# A helical minibinder against a TolC family protein

The target, a TolC family protein from a Rhodospirillaceae bacterium: MKLSWQSLLTARNRLDLLENAVNIATEVFISRKKLREAGKETVINVLDAENEVSNAQINYTAASYDERLSIYQLLLSMGRLNPAFLNLS

The starting binder, 88 residues long: STALEVLIEFNIQLLTAGKAKDVAGMNKVISEFEVAAKDYPDYADIMEKFKDVMQEHADDVKNGKSAKDIISVMEKYDDLIAQAAAMQ

Here is the predicted structure of the unmutated complex.
């Protein structure tokens, strides 16, 4: 089986779930803002939705850093053991 | 060290500082990268693009850009490292 650098760096299922969580939290926030403008939502519930967007963004960002760091640290270690490992296409 | 190893080593350093939101540390990594990149003239185009991405990343962290904006910049490192690997 032949791996490509692009395939190796993009195979991240957890990041897709966390991105979706950002998208969902953002949709809820927008919806509650609209309900607030119509007098059908509390300020506290709008702020709670905004906090959930922030939390989802923090989780997505942290996971992206951690997974990239883990992959690059592994590739550097593998290349130092056998330089041929870094010749993936 | 090969050009590819230099790119990966500096990417690790920049991501570490970026995760910590250490903009001063990110700028130091960028300055050190500029010096190191001069040793790899065959990769000059990739090295310049990589430096530009590092600057964009540091600016986005400094300005508090969204997760999607910052992750979009980090994907540019992946592409440039893949380009460097293909040249070896």
């Amino acid at each position: 089986m032949k791996l490509s650098w692009q395939s190796l760096l993009t195979a991240r299922n957890r990041l897709d779930l966390l991105e979706n969580a950002v998208n969902i939290a953002t949709e809820v926030f927008i919806s509650r803002k609209k309900l607030r403008e119509a007098g059908k939502e509390t300020v506290i519930n709008v702020l709670d939705a905004e906090n959930e967007v922030s939390n989802a963004q923090i989780n997505y960002t942290a996971a992206s850093y951690d997974e990239r760091l883990s992959i690059y640290q592994l590739l550097l270690s593998m290349g130092r053991l056998n330089p041929a490992f870094l010749n993936l296409s | 060290s090969t050009a590819l190893e230099v790119l990966i080593e500096f990417n690790i350093q920049l991501l570490t500082a970026g995760k910590a939101k250490d903009v001063a540390g990110m700028n130091k990594v960028i300055s050190e990268f500029e010096v190191a990149a001069k040793d790899y003239p065959d990769y000059a185009d990739i090295m310049e693009k990589f430096k530009d991405v590092m600057q964009e990343h540091a600016d986005d962290v400094k300005n508090g850009k969204s997760a999607k904006d910052i992750i979009s910049v980090m994907e540019k490192y992946d592409d440039l490292i893949a380009q460097a690997a293909a040249m070896q």

The site is mostly helical. Binder helix 1 lies along target Y65, L69, Y72 and L76, with salt bridges to target D66 and R80. Helix 3 reaches target Y65, while helix 4 runs from target Q57 past R68 to W5. All structures and outcomes here are computed, and only experiments could confirm them.

## The charged edges and their nonpolar neighbours

Trial 1 combines E9D and A86K. Binder E9 touches target L76 and pairs with target R80, while binder A86 has no stable partner. The variant ranks level with the start and is set aside. The shorter acid keeps both contacts, and the lysine only grazes target Q6.

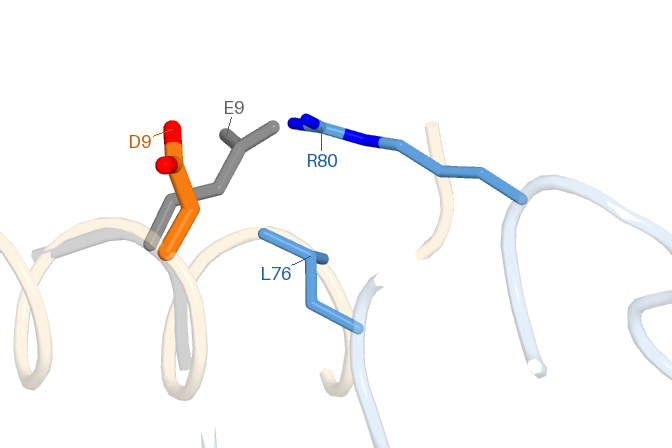
E9D beside target L76 and R80, with the old side chain gray, the new one orange and target residues blue. Only one of the repeated predictions is pictured each time, with dashes for its possible hydrogen bonds; a bond that most other predictions lack is treated as absent in the text.

Trial 2 makes A86K alone, again replacing the unpartnered alanine. The ranking holds steady, and the start stays. Binder D78 gains a salt bridge to target R12, but the lysine finds no lasting contact, suggesting a peripheral position.

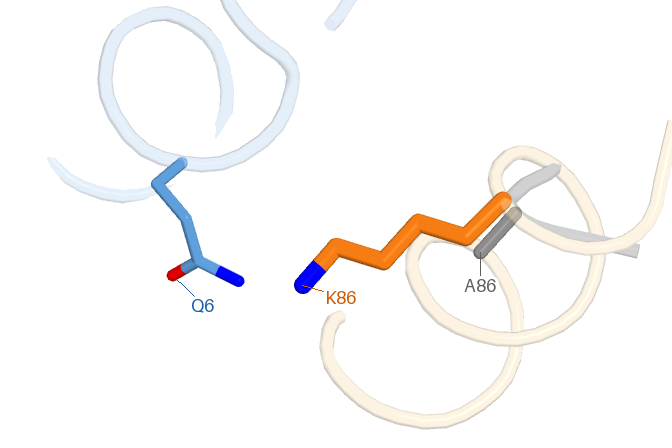
A86K with target Q6.

Trial 3 pairs L4M with K19M. Binder L4 touches target L86, and binder K19 rests on target Y65 while pairing with target D66. The result is a tie, and neither is kept. The first methionine adds target W5, and the second trades the salt bridge for target L69, so gains and losses may cancel.

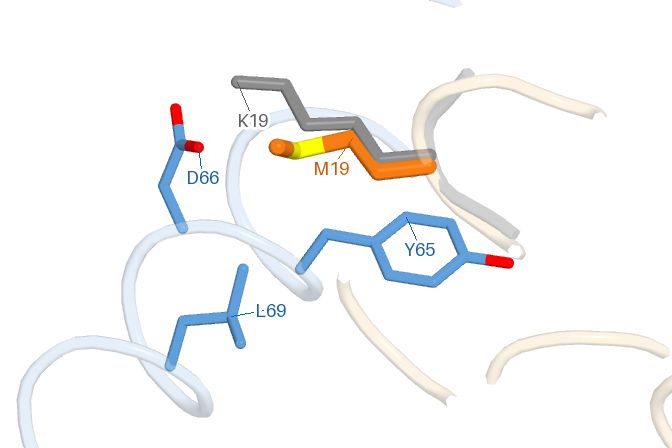
K19M among target Y65, D66 and L69.

Trial 4 joins E9D, beside target L76 and R80, with I71V, where isoleucine meets target Y60 and S64. The pair ranks better, and both replacements carry forward. The shorter residues keep their partners, while binder I70 gains contact with target Y65 and binder D78 pairs with target R12. Valine may let helix 4 settle more comfortably, though it is never tested alone.

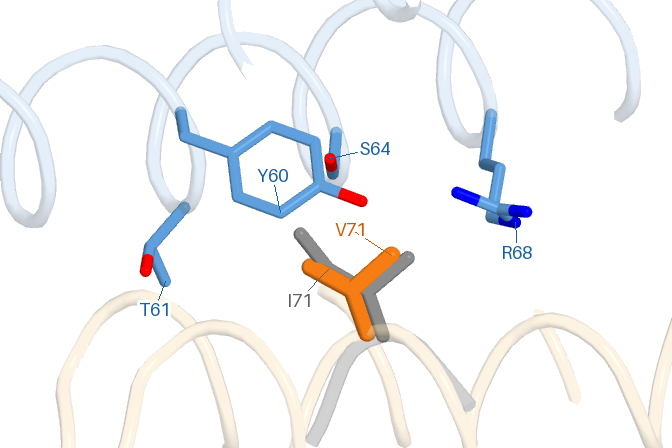
I71V with target Y60, T61, S64 and R68.

## Around target Y65 and Q57

Trial 5 makes G18M in helix 1, where the glycine backbone forms a hydrogen bond to target Y65. It ranks far worse than the best design so far and is dropped. The binder can no longer be placed reliably on the target. Glycine has no side chain, so methionine probably intrudes on space the tyrosine needs.

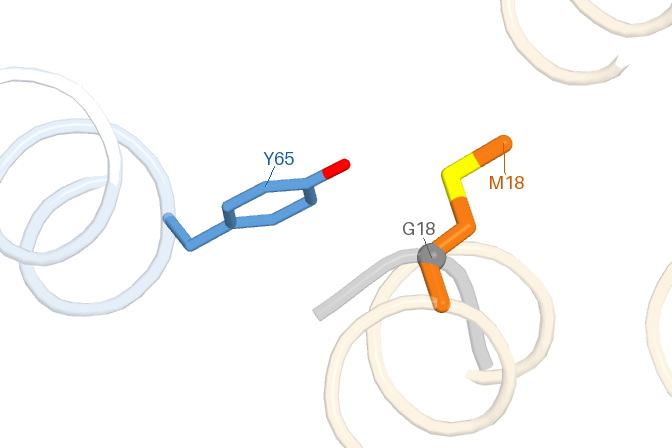
G18M laid onto the earlier design's pose, with target Y65.

Trial 6 introduces A67N in helix 4, where alanine touches target Q57. The variant underperforms in silico and is discarded. Asparagine adds a hydrogen bond to target T61, but binder K68 loses its own to target N23. The larger side chain may shift this end of the helix.

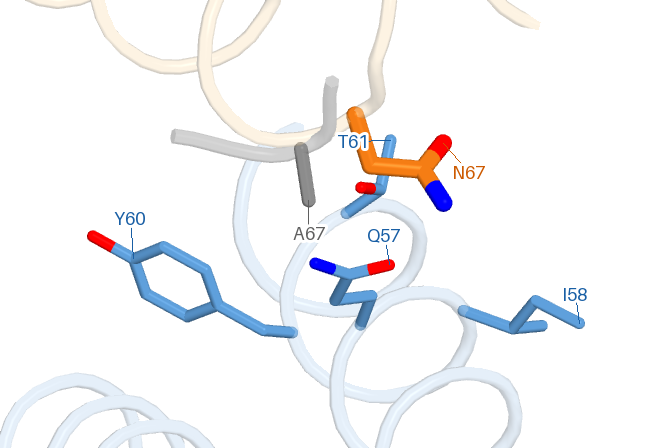
A67N near target Q57, I58, Y60 and T61.

Trial 7, K19R, replaces the lysine that meets target Y65 and D66. Its rank is essentially unchanged, so lysine stays. Arginine preserves both the ring contact and the salt bridge, apparently doing the same job.

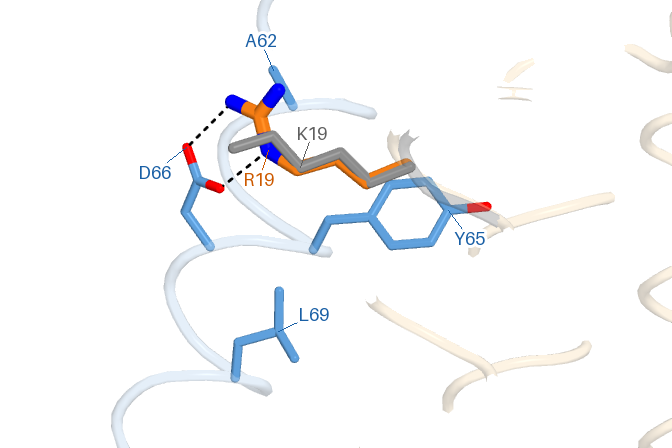
K19R with target A62, Y65, D66 and L69.

## Along binder helix 1

Trial 8 combines I8W and I70V, whose isoleucines touch target Y72 and L76, and target Y65, respectively. It ties with the best design so far and is not retained. Tryptophan also reaches target L75, but valine only brushes target Y65. Binder L4 loses target W5 and L86, and binder D9 loses its salt bridge, perhaps offsetting the added contact.

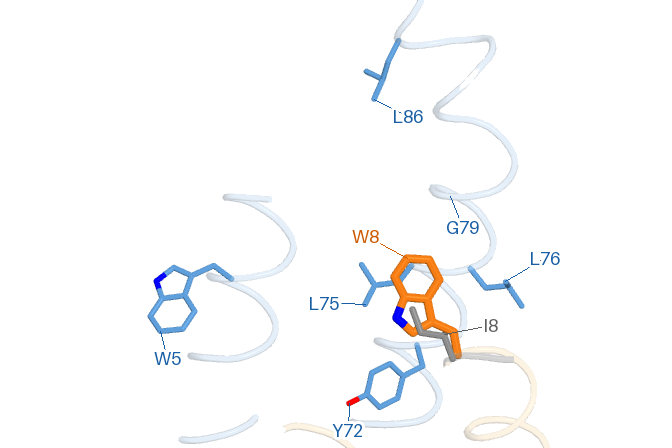
I8W among target W5, Y72, L75, L76 and L86.

Trial 9 makes G18V at the glycine whose backbone bonds to target Y65. The variant is far inferior by the score and is rejected. Again, no dependable arrangement of the complex emerges. Both flexible methionine and compact, branched valine fare badly, which points to a lack of room.

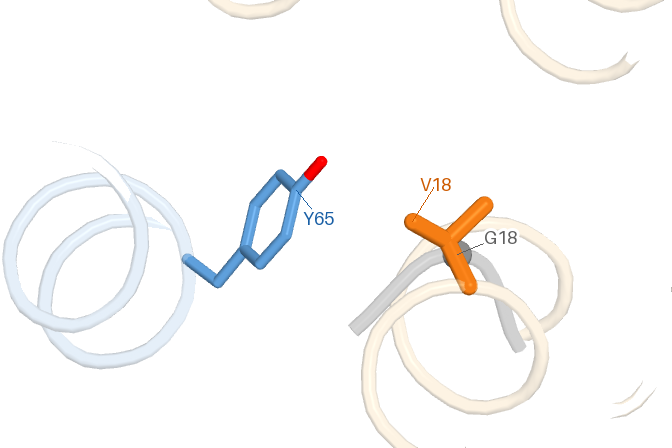
G18V with target Y65.

Trial 10 shortens two side chains with L4V and I12V. The leucine currently touches target W5 and L86, and the isoleucine meets target Y72, Q73 and L76. The ranking scarcely moves, and neither is adopted. The valines give up target W5 and L76 respectively, perhaps tolerably because other binder residues also cover them.

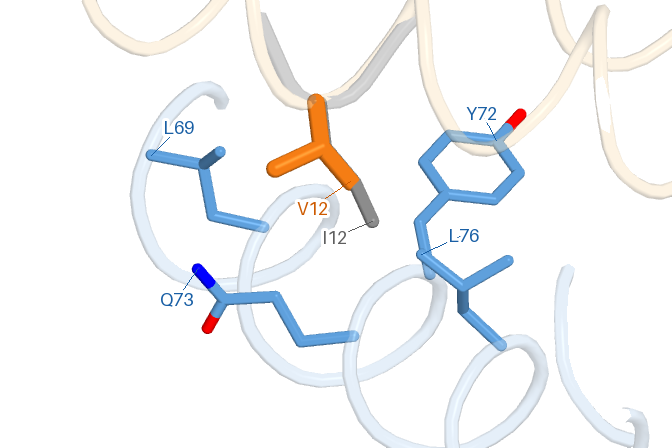
I12V beside target L69, Y72, Q73 and L76.

## The surface around target W5, Y72 and L76

Trial 11 makes A82L in helix 4, where alanine only skims target W5 and Q6. It outperforms the best design so far in silico and is kept. Leucine settles against target W5 and L8, while several other contacts rearrange. It plausibly covers nonpolar surface that alanine is too short to reach.

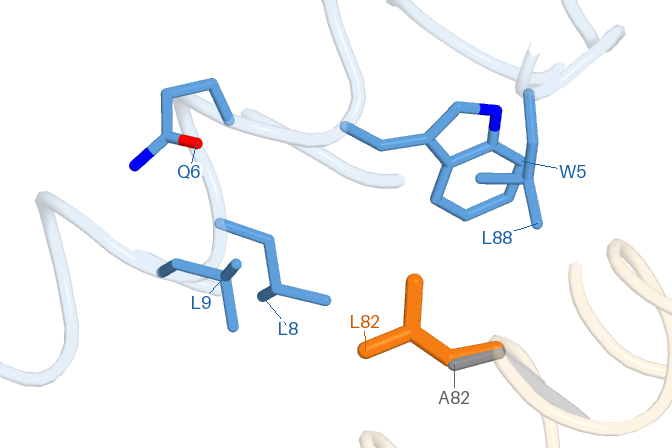
A82L among target W5, Q6, L8, L9 and L88.

Trial 12 pairs D9M with H57F. In the current model, binder D9 touches target L76, and binder H57 both leans on and hydrogen-bonds to target Y65. The pair ranks worse and is dropped. Both new residues keep the nonpolar contacts, but phenylalanine cannot make the hydrogen bond. That loss may matter, although the two effects cannot be separated.

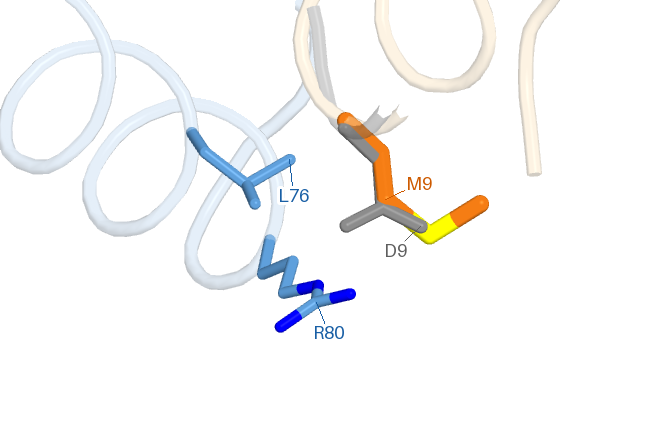
D9M with target L76 and R80.

Trial 13, D78E, lengthens an acid that touches target L8, pairs with target R12 and R68, and hydrogen-bonds to target Y72. By the score it is inferior, so aspartate stays. Glutamate keeps both salt bridges but loses the bond to the tyrosine, which binder N11 picks up. Since the charge is unchanged, side-chain reach is the likely issue.

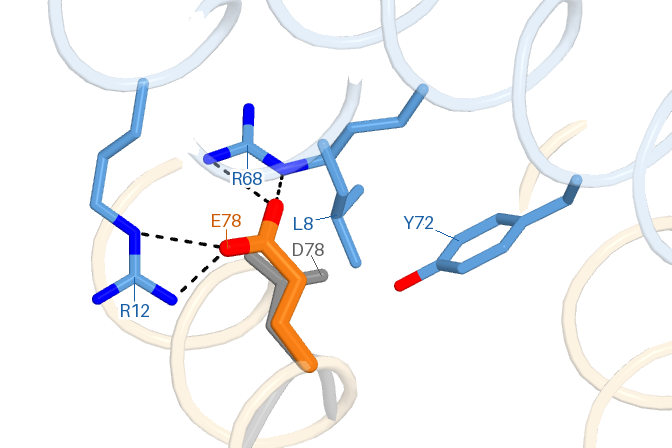
D78E among target L8, R12, R68 and Y72.

Trial 14 makes Y77V, replacing a binder tyrosine in marginal contact with target Y72. This ranks better and carries forward. Valine has no persistent target partner. Elsewhere, binder L15 regains target R68 and binder N11 loses target Y72, but these contacts do not clearly explain the gain.

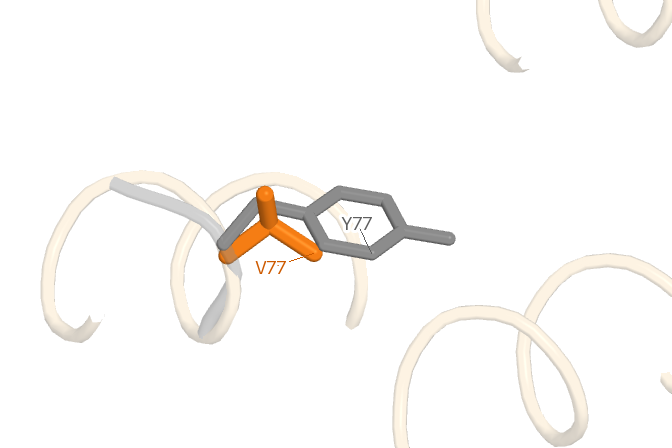
Y77V, with no target residue close enough to be drawn.

## Binder helices 3 and 4

Trial 15, E75R, reverses a charge that lies against target R12 and near the similarly negative target D16. The designs rank alike, and glutamate remains. Arginine pairs with target D16 but sits near positive target R12 and R68, seemingly exchanging one repulsion for another.

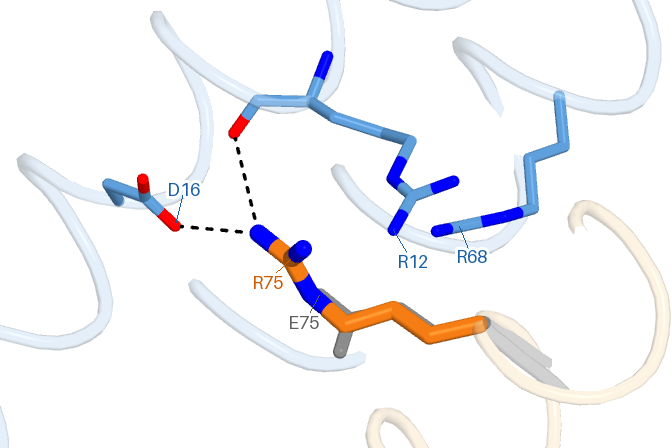
E75R near target R12, D16 and R68.

Trial 16 combines A67L and A85K. The first alanine touches target Q57, and the second touches target W5 and L88. The variant underperforms in silico by a wide margin and is discarded. Leucine adds target Y60 and T61, while lysine loses target L88. Binder K68 switches from target N23 to E19, and binder V71 loses target S64. Extra bulk may displace helix 4, but neither replacement can be blamed alone.

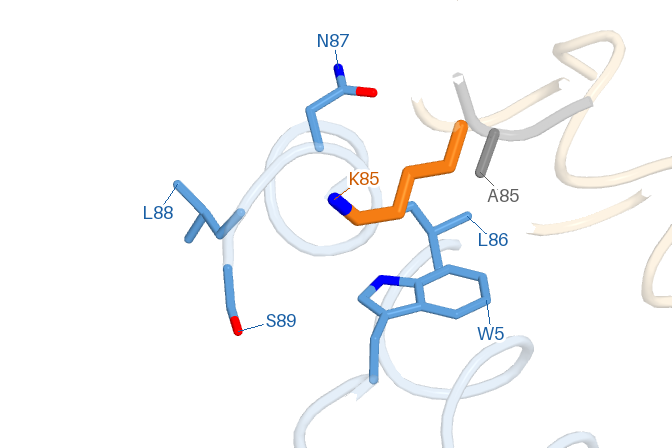
A85K beside target W5, L86, N87, L88 and S89.

Trial 17 makes V61I in helix 3, where valine lightly brushes target Y65. There is no real change in rank, and valine stays. Isoleucine makes the same faint contact, so its extra carbon appears to add little.

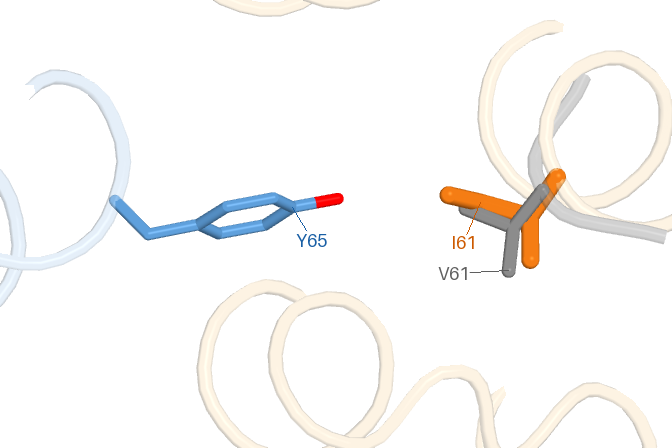
V61I with target Y65.

Trial 18, K68L, replaces a lysine that touches target E19 and hydrogen-bonds to target N23. It comes out even with the best design so far and is not kept. Leucine lies against target E19, V22 and Y60, and this packing may compensate for the lost bond.

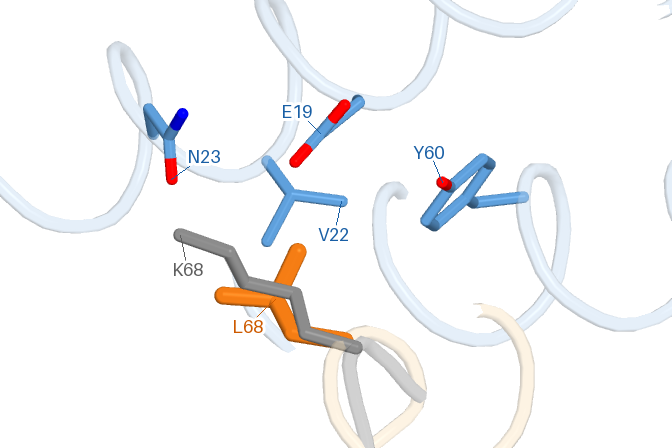
K68L among target E19, V22, N23 and Y60.

## The whole interface

The overall best design carries E9D, I71V, Y77V and A82L. It ranks far better than the start, and its interface is predicted with confidence.

Its sequence: STALEVLIDFNIQLLTAGKAKDVAGMNKVISEFEVAAKDYPDYADIMEKFKDVMQEHADDVKNGKSAKDIVSVMEKVDDLILQAAAMQ

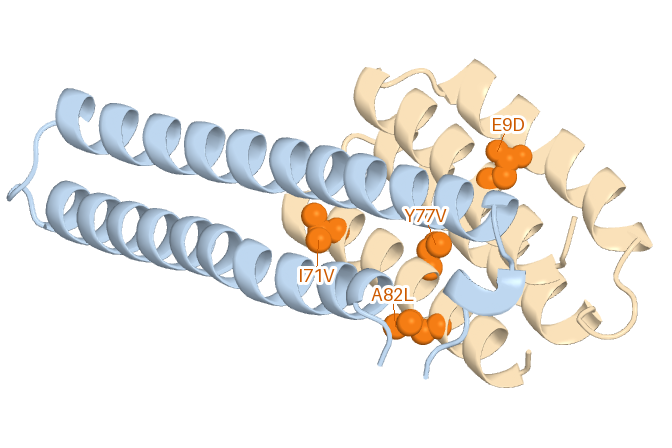
The final complex, with the target pale blue, the binder pale orange and side chains that differ from the start as orange spheres.

The predictions favor a nonpolar face on helix 1, with binder L4, I8, I12 and L15 covering the target from Y65 through Y72 and L76 to L86. Beside target Y65 they favor glycine at binder position 18, and possibly a hydrogen-bonding side chain at 57. On helix 4, they prefer aspartate at 78 to link target R12, R68 and Y72, and leucine at 82 to reach target W5. Small residues suit binder positions 67 and 77, as does valine at 71 alongside aspartate at 9.

Binder positions 19, 68, 75 and 86 tolerate the alternatives tried. For predicted binding, the replacements to avoid are added bulk at binder position 18, asparagine at 67, a longer acid at 78, and the pairs D9M with H57F and A67L with A85K.